A tyrosine sits in a loop of the regulatory protein RecX from Deinococcus, offering a binder both an aromatic face to lean on and a hydroxyl for hydrogen bonding. Beside it runs a helix bearing leucines and alanines, with charged residues around the edges. This is the target site for our 90-residue minibinder. Every structure and binding outcome here is computed, and none has been measured.

The target sequence: MYRSRKRSPDAEPREPKPARPQTPDEQRAALMEYALRALAQRALSAAELRGKLEKRSQNEEHVQGVLSRLTELRYLDDNQVARIEGQRRGVGAYRVQARLKQRGVAQDVIEQTLQERDPDEDLAQARALLERRLSALRRGTNPRMKAYGLLARRGYGGDVIRRALEGMNWAVTDDKGESEDAEWLGEEE

The starting binder: SEIMEKLEELKEVLEEFGDPDKREFVKEELLQLKELVKQGFEPEYTVQRTKVLIELILEIIRGSKGGGGNDKELMSILEEVMALAEVEEQ

The two are predicted to dock like this:
């Protein structure tokens, strides 16, 4: 097995050191190369990239120009970053929101991303998780409540959780091989 | 695999790149680019990173001193790779 030259997502990009003081045009070009190196290492939000650029240049016109050009070329697109995070399988809207906030995505983009999520797809994924876990949950205490907690930790909202729990048999199964038939829907007092 | 053929062609042309300091950086980016192409452009962000790497290499070549004789050939190969990557994005 030979070593690959993969870069760490968190490492600073590598670049050659200039041999002489740079002109303003050369400074902007060097800033553009730096930005492209950073984007090649991992997808960045505009806020993440701006922070990196401001550490390397005090020239706000250069920073804004690089950000604007990369946006025009569609290499910097917070909607794309948000869409990729929002399409992650097995996580609910609240977890997507928390992740996007952590990455500095603007609130209006986060809200648009969450509005674009398909509640039926969220429900289908939540149900699929529960179906995989149902037998194990039913062997423990309070299986319906534990299922609720599981989905809540994955970031699903209360409406999705309640709908996912409907139609499943939550009767506890015991070690003696006997259980009463479960009430699947709407019968809990 | 048409992209991989172009990347091997690029590797051969790159050995004659006239700026040796930038040649080594381009070689490193080329290795990263080949790895991304091997992933088959899944997930979607792999296509984006591929395009960003191609643009980075183009920017390095544009910034090199005094146009070695193969700069145009390198740029042409890279533009072909970019076009192929954009087809995969569709």
């Amino acid at each position: 097995m030979y070593r690959s030259r993969k870069r760490s997502p968190d490492a600073e990009p590598r670049e050659p050191k200039p041999a002489r003081p740079q002109t303003p045009d050369e400074q902007r070009a060097a800033l553009m190369e730096y930005a492209l190196r950073a984007l090649a290492q991992r997808a960045l939000s505009a806020a993440e990239l701006r922070g990196k650029l401001e550490k390397r240049s005090q020239n706000e016109e250069h920073v804004q120009g690089v950000l604007s050009r990369l946006t025009e070329l569609r290499y910097l697109d917070d909607n794309q970053v948000a869409r990729i995070e929002g399409q992650r399988r097995g996580v609910g809207a609240y977890r997507v929101q928390a992740r996007l906030k952590q990455r500095g995505v603007a609130q209006d983009v986060i809200e648009q991303t969450l509005q674009e999520r398909d509640p039926d797809e969220d429900l289908a994924q939540a149900r699929a998780l529960l179906e995989r876990r149902l037998s194990a949950l039913r062997r423990g205490t309070n299986p319906r409540m534990k299922a609720y907690g599981l989905l809540a930790r994955r970031g699903y909202g209360g409406d999705v959780i309640r709908r996912a729990l409907e139609g499943m048999n939550w009767a506890v199964t015991d070690d003696k091989g006997e259980s009463e038939d479960a009430e699947w829907l709407g019968e809990e007092e | 695999s048409e992209i991989m053929e172009k990347l091997e062609e690029l590797k051969e042309v790159l050995e004659e790149f006239g700026d040796p300091d930038k040649r080594e950086f381009v070689k490193e980016e080329l290795l990263q680019l080949k790895e991304l192409v091997k992933q088959g452009f899944e997930p979607e962000y792999t296509v984006q990173r591929t395009k960003v790497l191609i643009e980075l290499i183009l920017e390095i070549i544009r910034g090199s001193k005094g146009g070695g004789g193969n700069d145009k050939e390198l740029m042409s190969i890279l533009e072909e790779v970019m076009a192929l990557a954009e087809v995969e994005e569709q």

That tyrosine is target Y75, and the binder approaches it with helix 3. Binder Q48, K51, V52 and E55 all touch it, while L53, L56 and E59 lie along the neighboring target helix. Salt bridges join binder E44 to target R83, and binder E29 to target R7 and R37. Each step is compared with the running best, initially this design.

We begin in binder helix 2, where E35 has no lasting contact with RecX. Does E35D make this a weaker binder?

Prediction: No, binding is about unchanged. D35 finds no partner either. Elsewhere, binder F25 gains target R37, E29 loses its salt bridge to target R7, and E59 leaves target L36. Shortening an unengaged acid seems to matter little, and we keep the starting design.

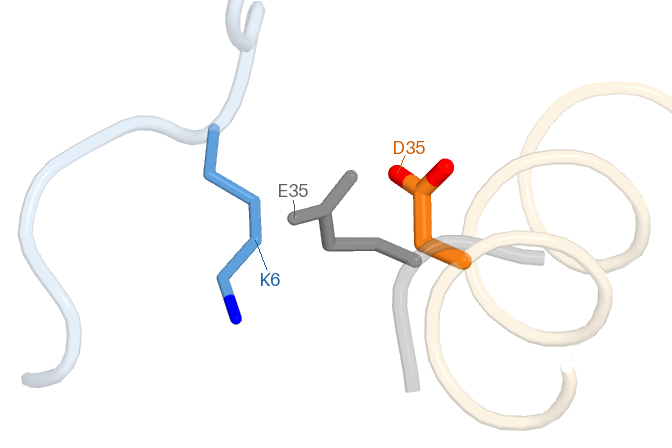
E35D near target K6, with the old side chain gray, the new one orange and the target blue. The close-ups each come from a single predicted structure, whose polar contacts are dashed; the description keeps to bonds found in a majority of the models.

Binder I61 belongs to helix 3 but makes no steady contact with the target. Does I61V undermine what the running best already does well?

Prediction: No, it keeps pace. Valine also stays out of the interface, which may explain why a smaller side chain is tolerated. We keep I61.

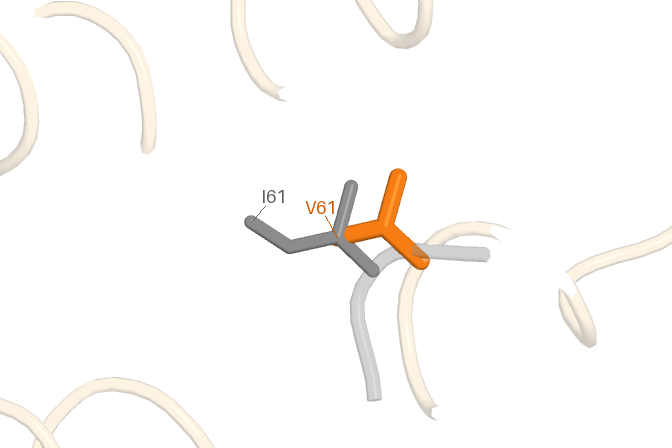
I61V, with no target residue near enough to draw.

Farther along that helix, binder G63 also lacks a regular partner. Would swapping the running best for the G63N variant improve our hit?

Prediction: Yes, an improvement. N63 forms a hydrogen bond with target E33. The amide probably extends the interface, and replacing flexible glycine may also steady the helix. G63N is carried forward.

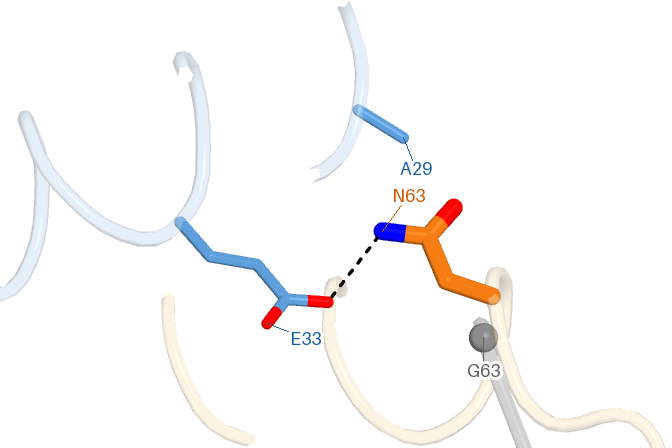
G63N with target A29 and E33.

Binder V52 nestles among target L36, L39, A40 and Y75. Is binding impaired by V52F?

Prediction: Yes, severely. The variant cannot be placed on the target with confidence, so we have no new contacts to interpret. A hydrophobic hollow that accommodates valine is plausibly too shallow for a phenyl ring. V52 stays.

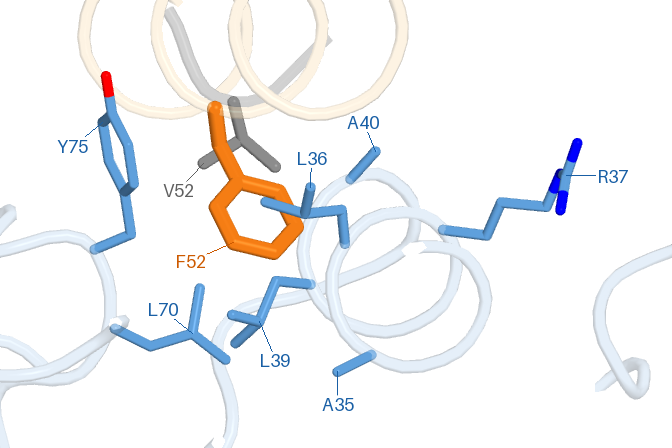
V52F laid onto the earlier design's pose, among target residues including L36, L39, A40 and Y75.

Near the start of helix 3, binder Y45 only grazes target I84. Does Y45E make this a weaker binder?

Prediction: No, a stronger one. E45 rests against target A43 and I84 and hydrogen bonds to the A43 backbone. Binder R49 also regains a hydrogen bond to the backbone of target Q41. A carboxylate can accept a bond from an exposed backbone amide, so it likely suits this loop better than the ring does. Y45E joins the running best.

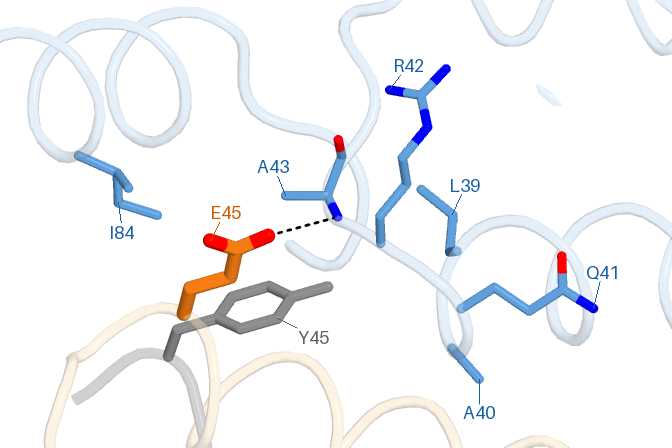
Y45E beside target L39 through A43 and I84.

Binder L53 leans on target A40. Does L53I undermine the strengths of the running best?

Prediction: No, it holds level. I53 only brushes A40, binder E45 loses its hold on target A43, and binder E29 loses its salt bridge to target R37. The contacts do not explain why these losses cost so little. We keep L53.

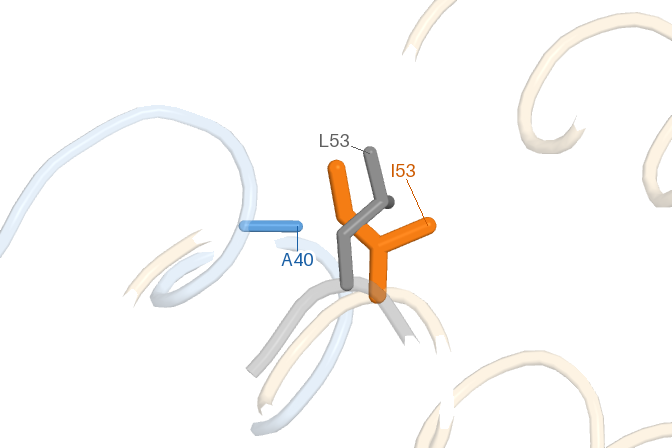
L53I opposite target A40.

Binder R49 lies against target A40, Q41 and R42, hydrogen bonding to the backbones of A40 and Q41. Would trading the running best for the R49M variant improve our hit?

Prediction: No, a large setback. No reliable arrangement of the complex emerges. Methionine keeps a long side chain but cannot donate hydrogen bonds to backbone carbonyls, so the arginine's polar tip is probably an anchor. R49 stays.

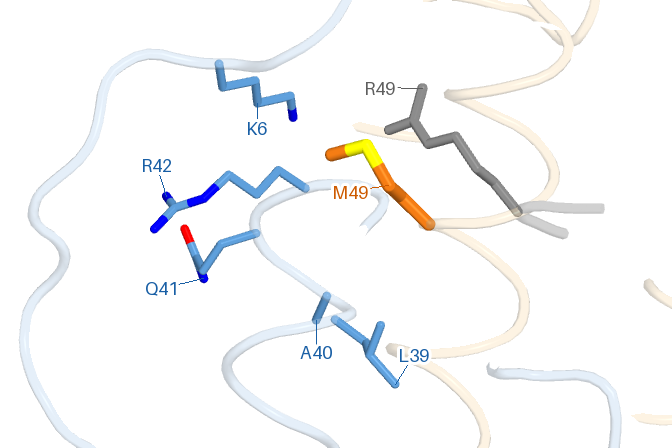
R49M with target K6 and L39 through R42.

Return to binder L53 and its contact with target A40. Is binding impaired by L53K?

Prediction: No, it is preserved. K53 still rests on A40, presumably through the hydrocarbon part of its side chain. With isoleucine also tolerated, this position appears undemanding. The running best remains as it is.

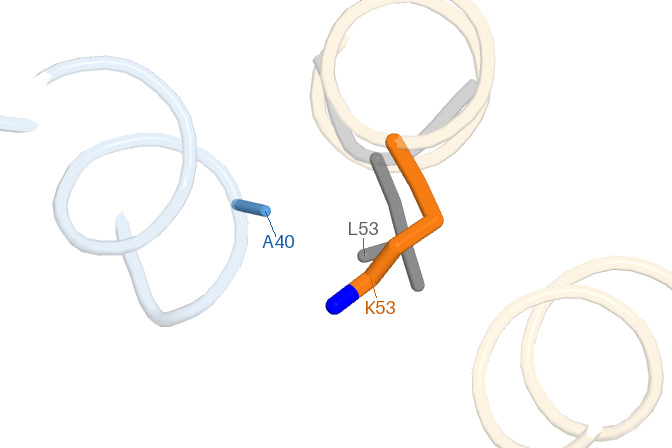
L53K opposite target A40.

Binder V52 still touches target L36, L39, A40 and Y75, now in a design carrying E45. Does V52F make this version a weaker binder?

Prediction: Yes, far weaker. This time the complex can be modelled. F52 reaches L39, A40 and Y75 but loses L36, and binder Q48 loses its hydrogen bond to the backbone of target R74. Both attempts suggest that the ring is too bulky for the helix to seat well. We keep valine.

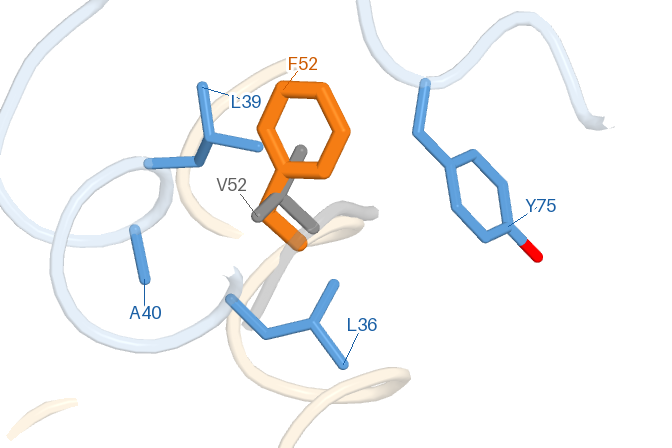
V52F among target L36, L39, A40 and Y75.

Binder Q48 hydrogen bonds to the backbones of target R74 and Y75 and touches Q80, while binder L53 meets target A40. Does Q48H/L53K undermine what the running best does well?

Prediction: No, it builds on it. H48 changes partners, hydrogen bonding to target Q80 and the L39 backbone while fitting against L39, A43 and Q80. K53 just skims A40. Nearby, binder E44 gains target I84, and E45 gains target R42. Since L53K alone makes little difference, the histidine's compact polar ring is the likelier source of the gain, although the substitutions could cooperate. Both are carried forward.

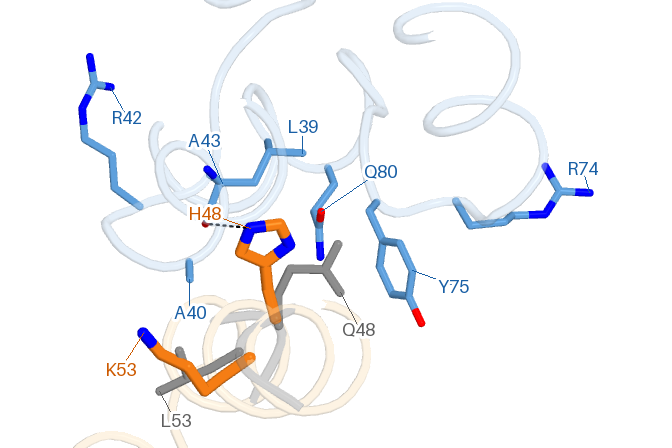
Q48H/L53K with target residues including L39, A40, A43, Y75 and Q80.

Binder E45 now contacts target R42, A43 and I84 and retains its hydrogen bond to the A43 backbone. Would switching to the E45I variant improve our hit?

Prediction: No, a major setback. I45 still touches A43 and I84, but the hydrogen bond and the R42 contact are gone, and binder H48 shifts from target L39 to the Y75 backbone. Hydrophobic contact alone apparently cannot replace an acceptor beside this loop. E45 stays.

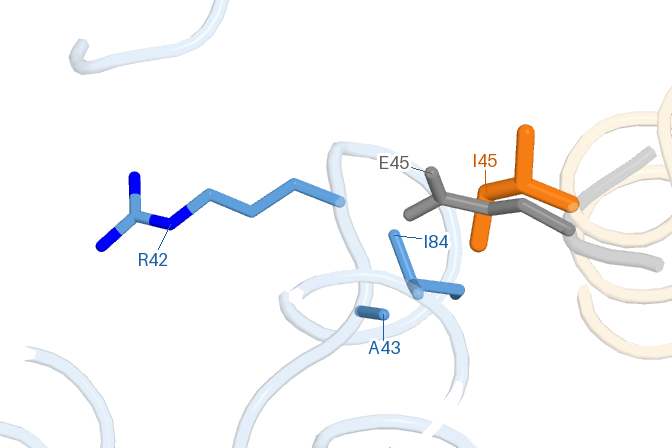
E45I with target R42, A43 and I84.

In the running best, neither binder F25 in helix 2 nor V81 in helix 4 consistently meets the target. Is binding impaired by F25I/V81I?

Prediction: No, it is about the same. I25 lightly touches target R37, and I81 remains unengaged. Binder H48 and K51 gain contact with target Y75, while H48 loses its hydrogen bond to target Q80. These shifts may offset each other. Neither substitution is kept.

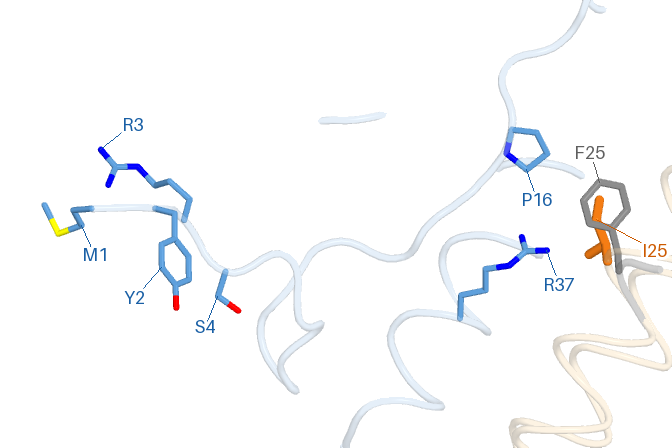
F25I with target M1 through S4, P16 and R37.

Recall that binder H48 sits against target L39, A43 and Q80, with hydrogen bonds to Q80 and the L39 backbone. Does H48P make this a weaker binder?

Prediction: Yes, much weaker. P48 retains only a glancing contact with Q80, and binder E45 loses both target R42 and its bond to the A43 backbone. Proline removes the polar ring and lacks the backbone hydrogen that a helix uses, so it probably disturbs its neighbors too. We keep H48.

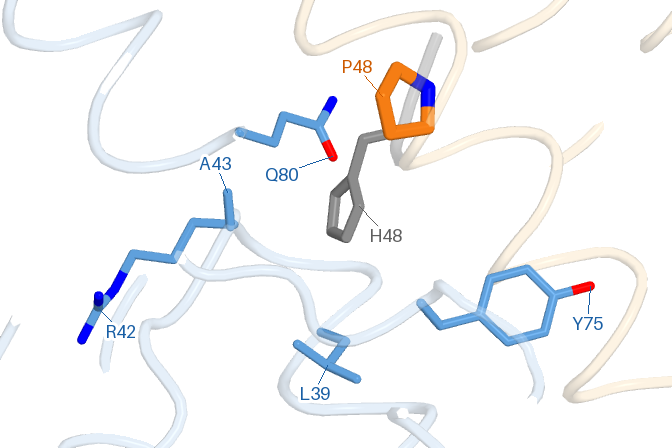
H48P with target L39, R42, A43, Y75 and Q80.

Binder K22, in helix 2, has no stable target partner in the running best. Does K22M undermine this design?

Prediction: Yes, it does. M22 has no partner either, and the contacts offer no explanation for the decline. K22 stays.

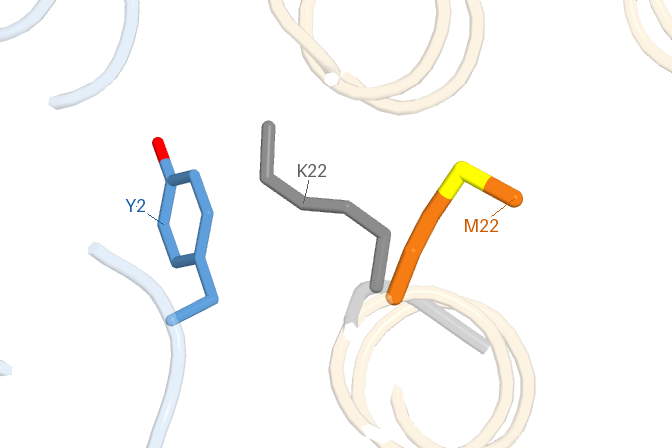
K22M near target Y2.

Back on helix 3, binder I60 sits just within reach of target E33 and R37. Would adopting the I60R variant improve our hit?

Prediction: No, a setback. R60 lies against E33 and forms a salt bridge with it, but also brings positive charge close to R37. Binder H48 loses its hydrogen bond to target Q80 as well. Repulsion or added bulk may outweigh the new bridge. We keep I60.

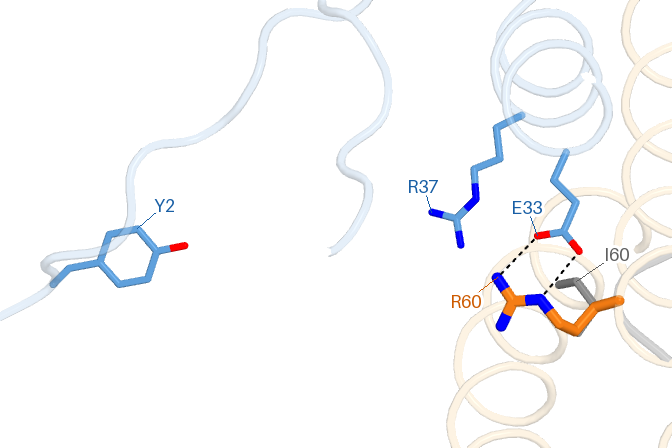
I60R with target Y2, E33 and R37.

From helix 4, binder M82 makes faint contact with target Y75. Is binding impaired by M82R?

Prediction: No, it is preserved. R82 has no persistent target contact, suggesting that the methionine's touch contributes little. The substitution is not carried forward.

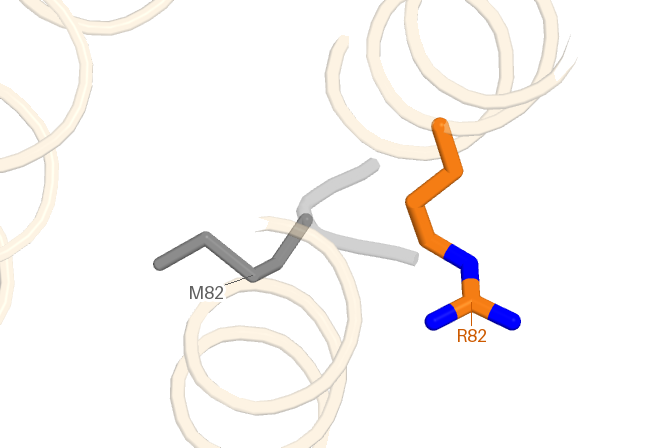
M82R, with the old binder laid onto the new pose and no target residue near enough to draw.

Consider binder I60 again, at the fringe of target E33 and R37. Does I60Y make this a weaker binder?

Prediction: Yes, weaker. Y60 only grazes E33, although binder K51 gains contact with target Y75. Tyrosine is uncharged, so repulsion cannot account for both results at this position. A poor fit for larger side chains could. I60 stays.

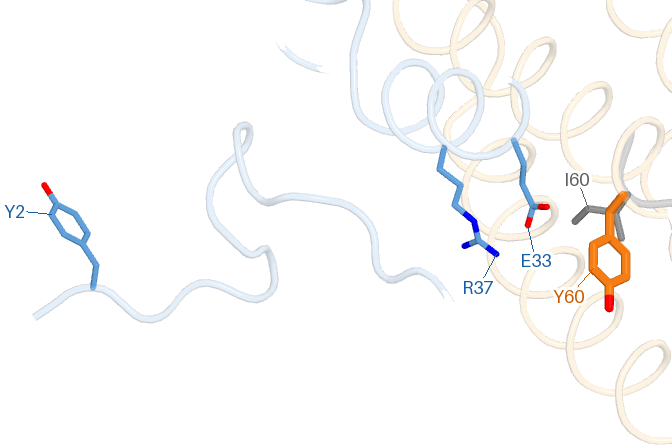
I60Y with target Y2, E33 and R37.

The best design overall carries Y45E/Q48H/L53K/G63N. It is predicted to bind far better than the start, and its interface is modelled with confidence.

Its sequence: SEIMEKLEELKEVLEEFGDPDKREFVKEELLQLKELVKQGFEPEETVHRTKVKIELILEIIRNSKGGGGNDKELMSILEEVMALAEVEEQ

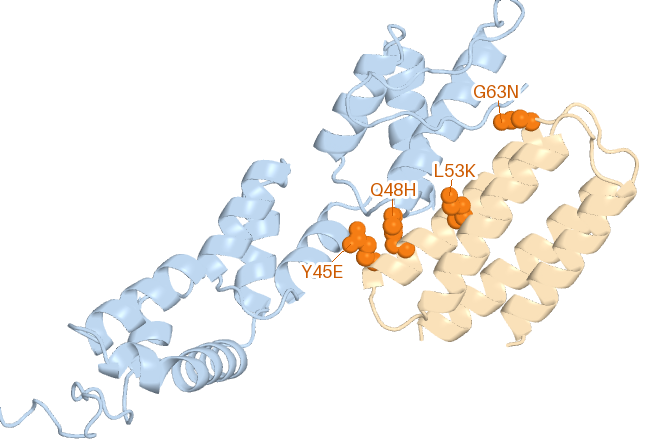
The final complex, with the target pale blue, the binder pale orange and the side chains that differ from the start as orange spheres.

So what does RecX want from a binder? The predictions favor a helix with a closely fitted hydrophobic middle and polar anchors on either side. In the middle, a small side chain such as binder V52 fits among target L36, L39, A40 and Y75. Binder L56 and E59 extend that surface and E55 hydrogen bonds to target Y75, though no step tests these positions.

Toward one end, the predictions favor side chains that hydrogen bond to the target's backbone: binder E45 as an acceptor for A43, H48 as a donor to L39, and R49 as a donor to A40 and Q41. At the other end, they favor an amide, binder N63, facing target E33.

Binder position 53 tolerates leucine, isoleucine or lysine. The predictions argue against a bulky ring at 52, hydrophobic replacements at 45 and 49, proline at 48, larger side chains at 60 and, for reasons the contacts leave open, methionine at 22.